The target was a barstar family protein from Streptosporangiaceae: MLSRFVRAPRTVGVAAAIAEVKERGATPHLLDGAEMVTSAAAFEAIARALDFPEGFGHCLDSLYDHLTDLSWLSPGEHVLIWSKPSVLRKSDATSYDGLGSALSDAATDGTKGEATLTVIMLDN

The starting binder was a nanobody of 123 residues: QVQLQESGGGLVQAGGSLRLSCTTSGRSVSDFSNSWFRQAPGEEREFVGAIAPLLGSTDYADSVKGRFTISRDNAKNTFYLQMNSLKTEDTAVYYCAAKEGLRSRSEDDYDYWGQGTQVTVSS

The site comprised a target helix bearing Ala17, Ala19, Glu20, Val21, Glu23 and Arg24, a loop bearing Ala8, Pro9, Thr11 and Val12, and nearby strand residues such as Ile120. The nanobody met it with all three recognition loops, CDR1, CDR2 and CDR3. Numbering is sequential along each chain and follows no antibody scheme. All structures and binding outcomes were predicted by computer, not measured.

## Mutant 1

Ala52Lys + Leu102Ile altered a CDR2 alanine resting on target Glu20 and a CDR3 leucine against target Ala16 and Ala19. Binding was expected to decrease sharply relative to the starting design, the first baseline. No reliable complex emerged. Lysine may have been too long to fit despite the acid nearby, but the two edits were not separated.

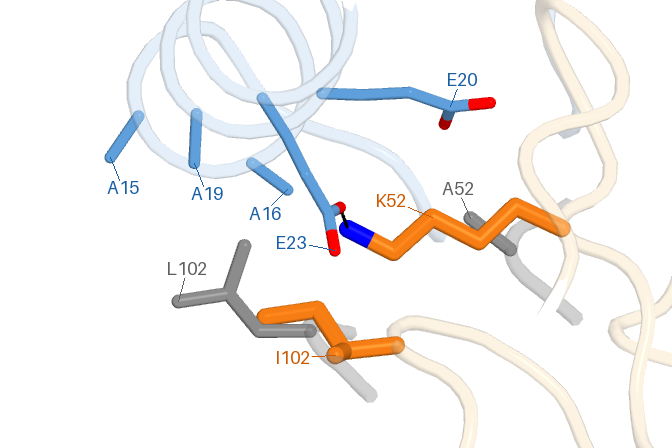
Ala52Lys + Leu102Ile near target Ala16, Ala19 and Glu20, with old side chains gray, new ones orange and target residues blue. These views use one predicted model apiece and draw its polar contacts as dashes; the text goes by what most predictions agree on, which may be fewer bonds.

## Mutant 2

Leu102Val + Arg103Ala shortened the same leucine and its neighbor, which formed a salt bridge with target Glu23. The predicted strength of binding persisted, and the baseline was kept. Val102 touched only Ala19 and Ala103 made no lasting contact, while binder Ser57 gained a hydrogen bond to target Arg24. The salt bridge appeared dispensable.

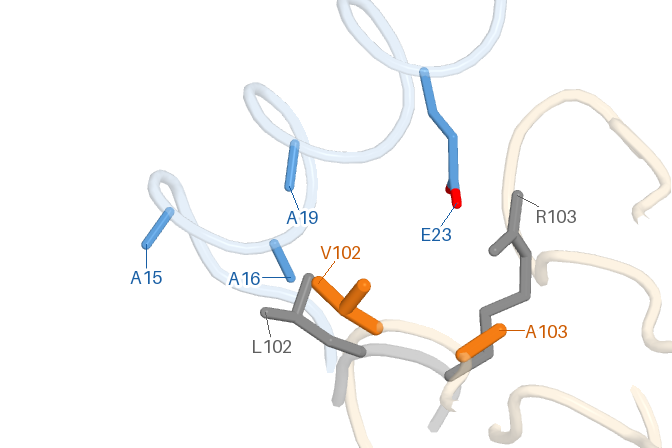
Leu102Val + Arg103Ala beside target Ala16, Ala19 and Glu23.

## Mutant 3

Leu54Ile changed a CDR2 residue nestled among target Ala8, Val12, Ala17, Glu20 and Ile120. The mutant was predicted to bind much as before and was not adopted. Isoleucine kept those contacts and the backbone hydrogen bond to Glu20, suggesting that this largely nonpolar patch accepted either isomer.

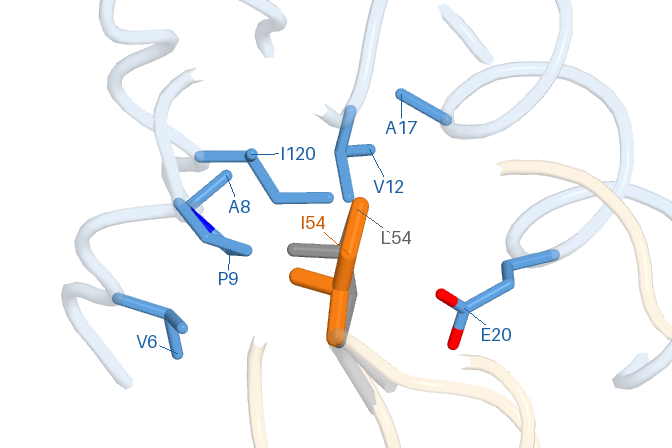
Leu54Ile among target Ala8, Val12, Ala17, Glu20 and Ile120.

## Mutant 4

Ser30Lys + Leu54Ile + Leu102Val + Arg103Tyr revisited three positions and added a CDR1 serine that grazed target Pro9. According to the prediction, the mutant bound about as well as the baseline, which stayed. Lys30 remained peripheral, and Tyr103 lay against target Glu23 and hydrogen-bonded to it. Binder Asp31 lost its backbone bond to target Thr11, so gains and losses may have cancelled.

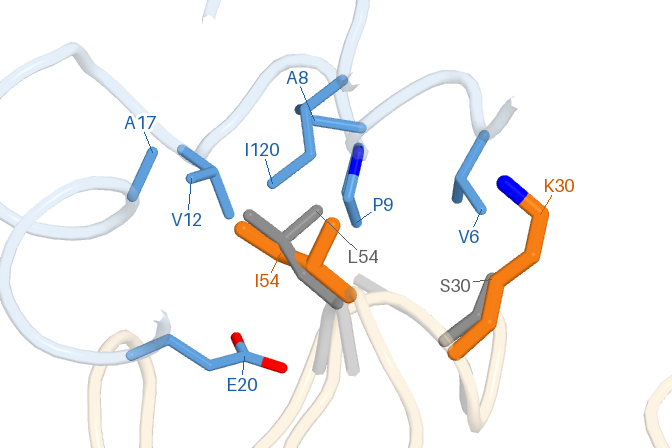
Leu54Ile and Ser30Lys with target Pro9, Val12, Ala17 and Ile120.

## Mutant 5

Asp31Glu lengthened a CDR1 acid that touched target Pro9 and made the backbone bond to Thr11. Binding was expected to increase, and this mutant became the baseline. Glu31 kept Pro9 but lost the hydrogen bond, and binder Leu102 left target Ala16. The gain belonged to this single edit, although the contacts did not explain it.

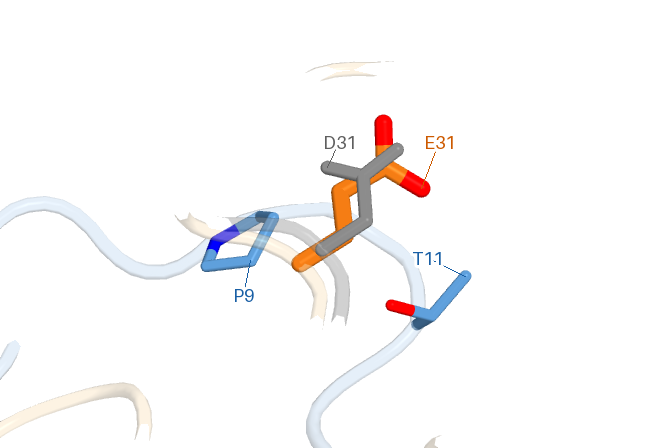
Asp31Glu beside target Pro9 and Thr11.

## Mutant 6

Leu54Ile + Leu55Val + Ser57Ala + Leu102Tyr fell mostly in CDR2. Beside Leu54, Leu55 lay against target Glu20, Val21, Arg24 and Ile120; Ser57 brushed the helix, and Leu102 touched its Ala19. Predicted binding strength shrank greatly, and the edits were dropped. The binder could not be placed with confidence. Since Ile54 had been tolerated, suspicion fell on the other edits, particularly the shorter Val55 and bulkier Tyr102.

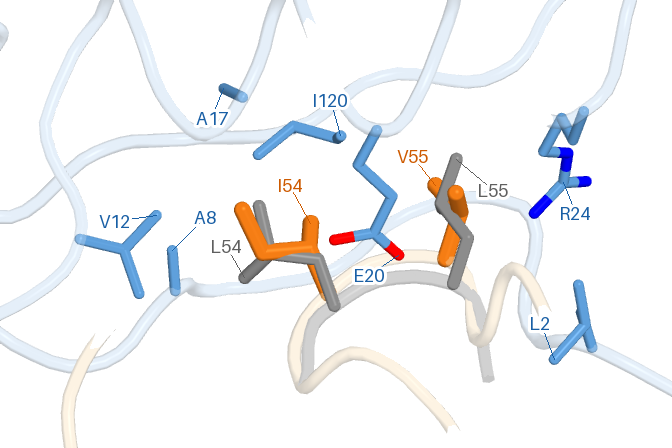
Leu54Ile and Leu55Val near target Val12, Glu20, Arg24 and Ile120.

## Mutant 7

Pro53Asp + Leu54Asp replaced a proline that skimmed target Glu20 and the leucine in the nonpolar patch. The mutant was predicted to bind far less avidly and was set aside. No dependable binding mode was found. The new carboxylates probably repelled Glu20, and burying one among hydrocarbon groups would carry a high cost in lost hydration.

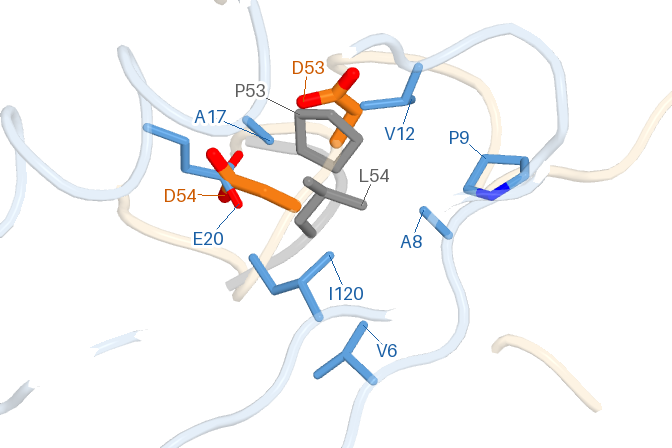
Pro53Asp + Leu54Asp laid onto the earlier design's pose, near target Val12, Ala17 and Glu20.

## Mutant 8

Glu31Asp + Asn34Leu + Leu55Gly + Arg103Phe altered the partners of target Pro9 and Glu23, the leucine spanning helix and strand, and an asparagine without lasting target contact. The mutant was computed to bind far worse than the baseline, which was retained. Its placement was uncertain. Glycine would remove the packing of Leu55 and loosen CDR2, a plausible cause among several.

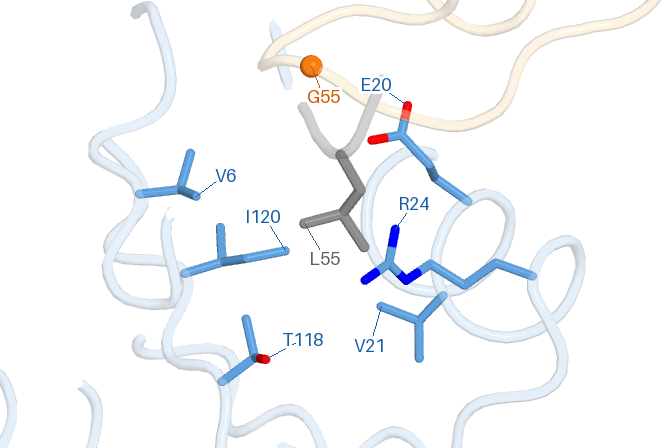
Leu55Gly laid onto the earlier design's pose, near target Val21, Arg24 and Ile120.

## Mutant 9

Ser30Phe + Leu54Ile put a ring where serine had grazed target Pro9 and again exchanged isomers in the nonpolar patch. Binding was expected to increase, and both edits joined Glu31 in the baseline. Phe30 settled against Pro9, Glu31 touched and hydrogen-bonded to target Thr11, and Ile54 lacked leucine's contact with target Ala8. Aromatic rings stack well on proline, and Leu54Ile had earlier been neutral, making Phe30 the likelier contributor, though it was not tested alone.

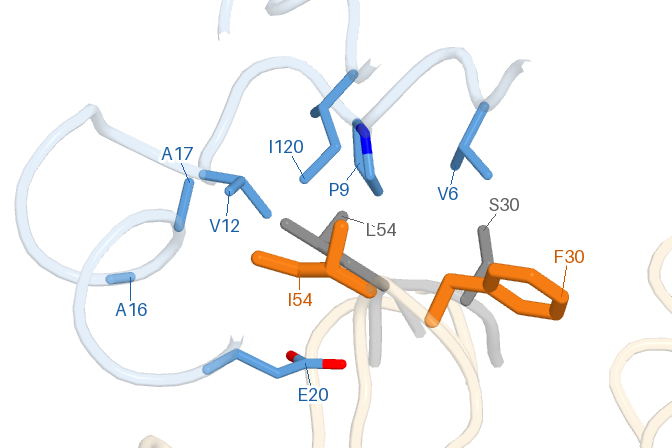
Ser30Phe + Leu54Ile with target Pro9, Val12, Ala17 and Ile120.

## Mutant 10

Leu55Glu placed an acid where leucine met target Val21, Arg24 and Ile120. Modelled binding strength shrank steeply, leaving the baseline unchanged. No credible complex was obtained. Any attraction to Arg24 was presumably outweighed by putting a negative charge on nonpolar surface beside target Glu20.

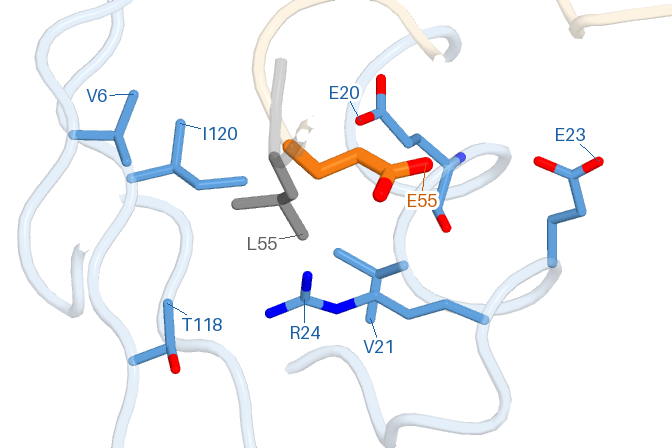
Leu55Glu laid onto the earlier design's pose, near target Glu20, Val21, Arg24 and Ile120.

## Mutant 11

Ile54Leu + Lys99Arg restored leucine against target Val12 and Ala17 and replaced a CDR3 lysine that had no regular target partner. The mutant was predicted to bind less avidly and was not kept. Leu54 regained target Ala8, Arg99 found no partner, and binder Ser57 ceased to rest on target Arg24. These small shifts offered no clear explanation.

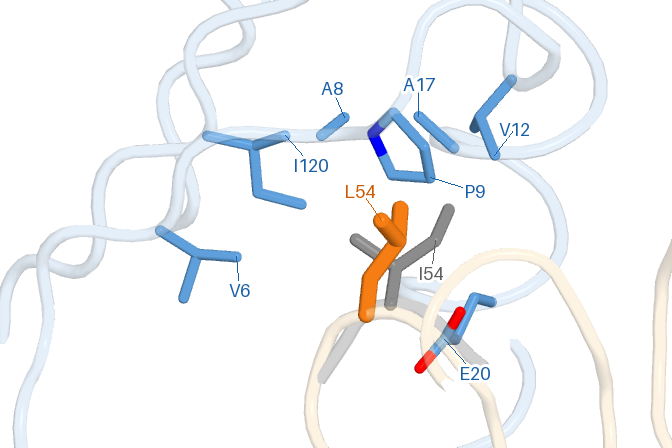
Ile54Leu among target Ala8, Val12, Ala17 and Ile120.

## Mutant 12

Phe30Ser + Lys99Arg removed the ring from target Pro9 and repeated the exchange of basic residues. According to the prediction, this mutant bound far worse than the baseline, which stood. Ser30 scarcely reached Pro9, Glu31 lost its hold on target Thr11, and Pro53 drew away from target Glu20. A looser grip on the target loop may have been responsible, although Arg99 could also have contributed.

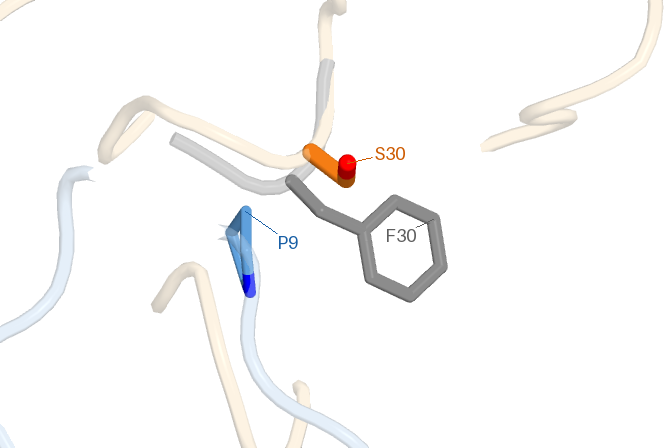
Phe30Ser beside target Pro9.

## Mutant 13

Pro53Ser + Leu55Gly replaced the proline on target Glu20 and the leucine on target Val21, Arg24 and Ile120. Binding was expected to decrease greatly, and neither edit was retained. The bound arrangement could not be defined. Both edits would make CDR2 more flexible, and the second would also leave nonpolar surface uncovered.

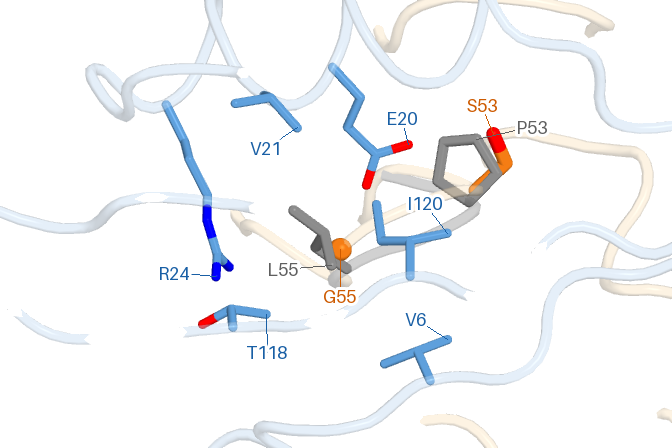
Pro53Ser + Leu55Gly laid onto the earlier design's pose, near target Glu20, Val21 and Arg24.

## Mutant 14

Phe30Ser + Ile54Leu + Lys99Arg + Arg103Pro combined the edits of mutants 11 and 12 with replacement of the arginine paired with target Glu23. Predicted binding strength grew, and this mutant became the baseline. Neither Arg99 nor Pro103 held a lasting contact, but Leu54 regained target Ala8, and Glu31 kept target Thr11 even without Phe30. Because the other edits had fared poorly in pairs, proline may have helped by stiffening CDR3. It was never tested alone, and the contacts did not settle the matter.

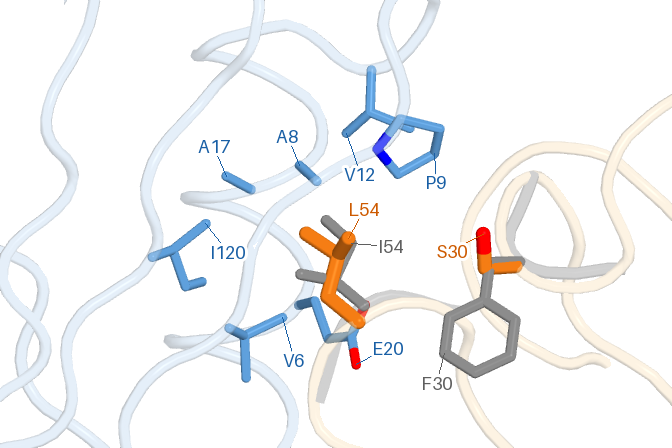
Ile54Leu and Phe30Ser with target Ala8, Pro9, Val12 and Ile120.

## Mutant 15

Leu55Trp enlarged the residue that lay against target Glu20, Val21, Arg24 and Ile120 and made backbone hydrogen bonds with Glu20 and Arg24. The mutant was predicted to bind far less avidly and was discarded. No trustworthy complex resulted. The indole was probably too large, implying that nonpolar character alone was insufficient.

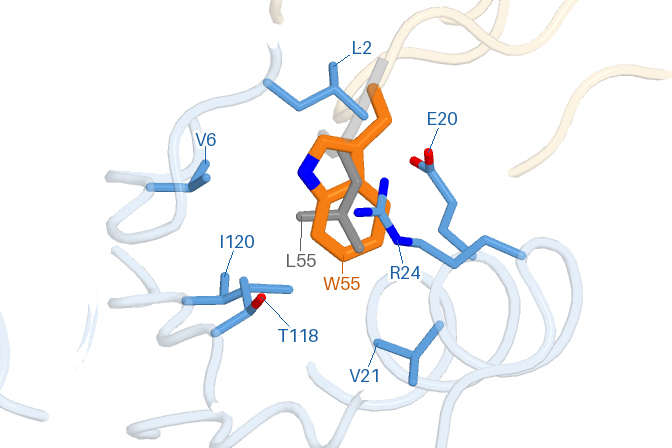
Leu55Trp near target Glu20, Val21, Arg24 and Ile120.

## Mutant 16

Leu55Tyr offered the same target residues a phenol in place of leucine. It was computed to bind far worse than the baseline and was not adopted. Again the binder had no well-defined position. A rigid, flat ring with a polar tip seemed a poor substitute for a compact, branched chain.

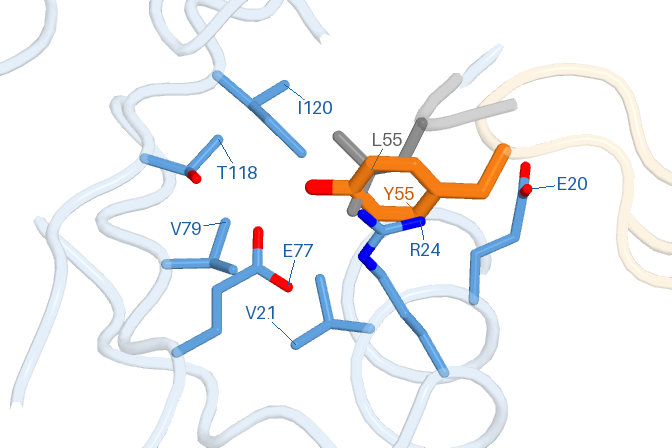
Leu55Tyr near target Val21, Arg24, Thr118 and Ile120.

## The resulting design

The best design was mutant 14, which differed from the start by Asp31Glu + Lys99Arg + Arg103Pro and was predicted to bind far better, with a confidently modelled interface.

Its sequence was: QVQLQESGGGLVQAGGSLRLSCTTSGRSVSEFSNSWFRQAPGEEREFVGAIAPLLGSTDYADSVKGRFTISRDNAKNTFYLQMNSLKTEDTAVYYCAAREGLPSRSEDDYDYWGQGTQVTVSS

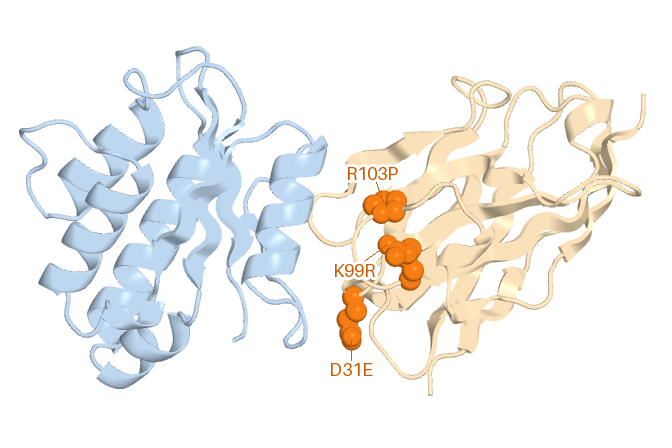
The final complex, with the target pale blue, the binder pale orange and side chains differing from the start as orange spheres.

The predictions favored an interface carried by two aliphatic CDR2 residues: leucine or isoleucine at 54, against target Val12, Ala17 and Ile120, and leucine at 55, against target Val21, Arg24 and Ile120. Both made backbone hydrogen bonds with target Glu20, on which the compact Ala52 and Pro53 also rested, while Ser57 hydrogen-bonded to Arg24. In CDR1, glutamate was preferred to aspartate at 31, beside target Pro9 and Thr11; Phe30 appeared useful in one background but was not essential. CDR3 accepted leucine or valine at 102, over target Ala19, and needed no salt bridge from 103.

Above all, the predictions argued against an acid or an aromatic ring at binder position 55. Smaller residues there, acids at 53 and 54, and lysine at 52 were also disfavored, though only on the evidence of combined edits.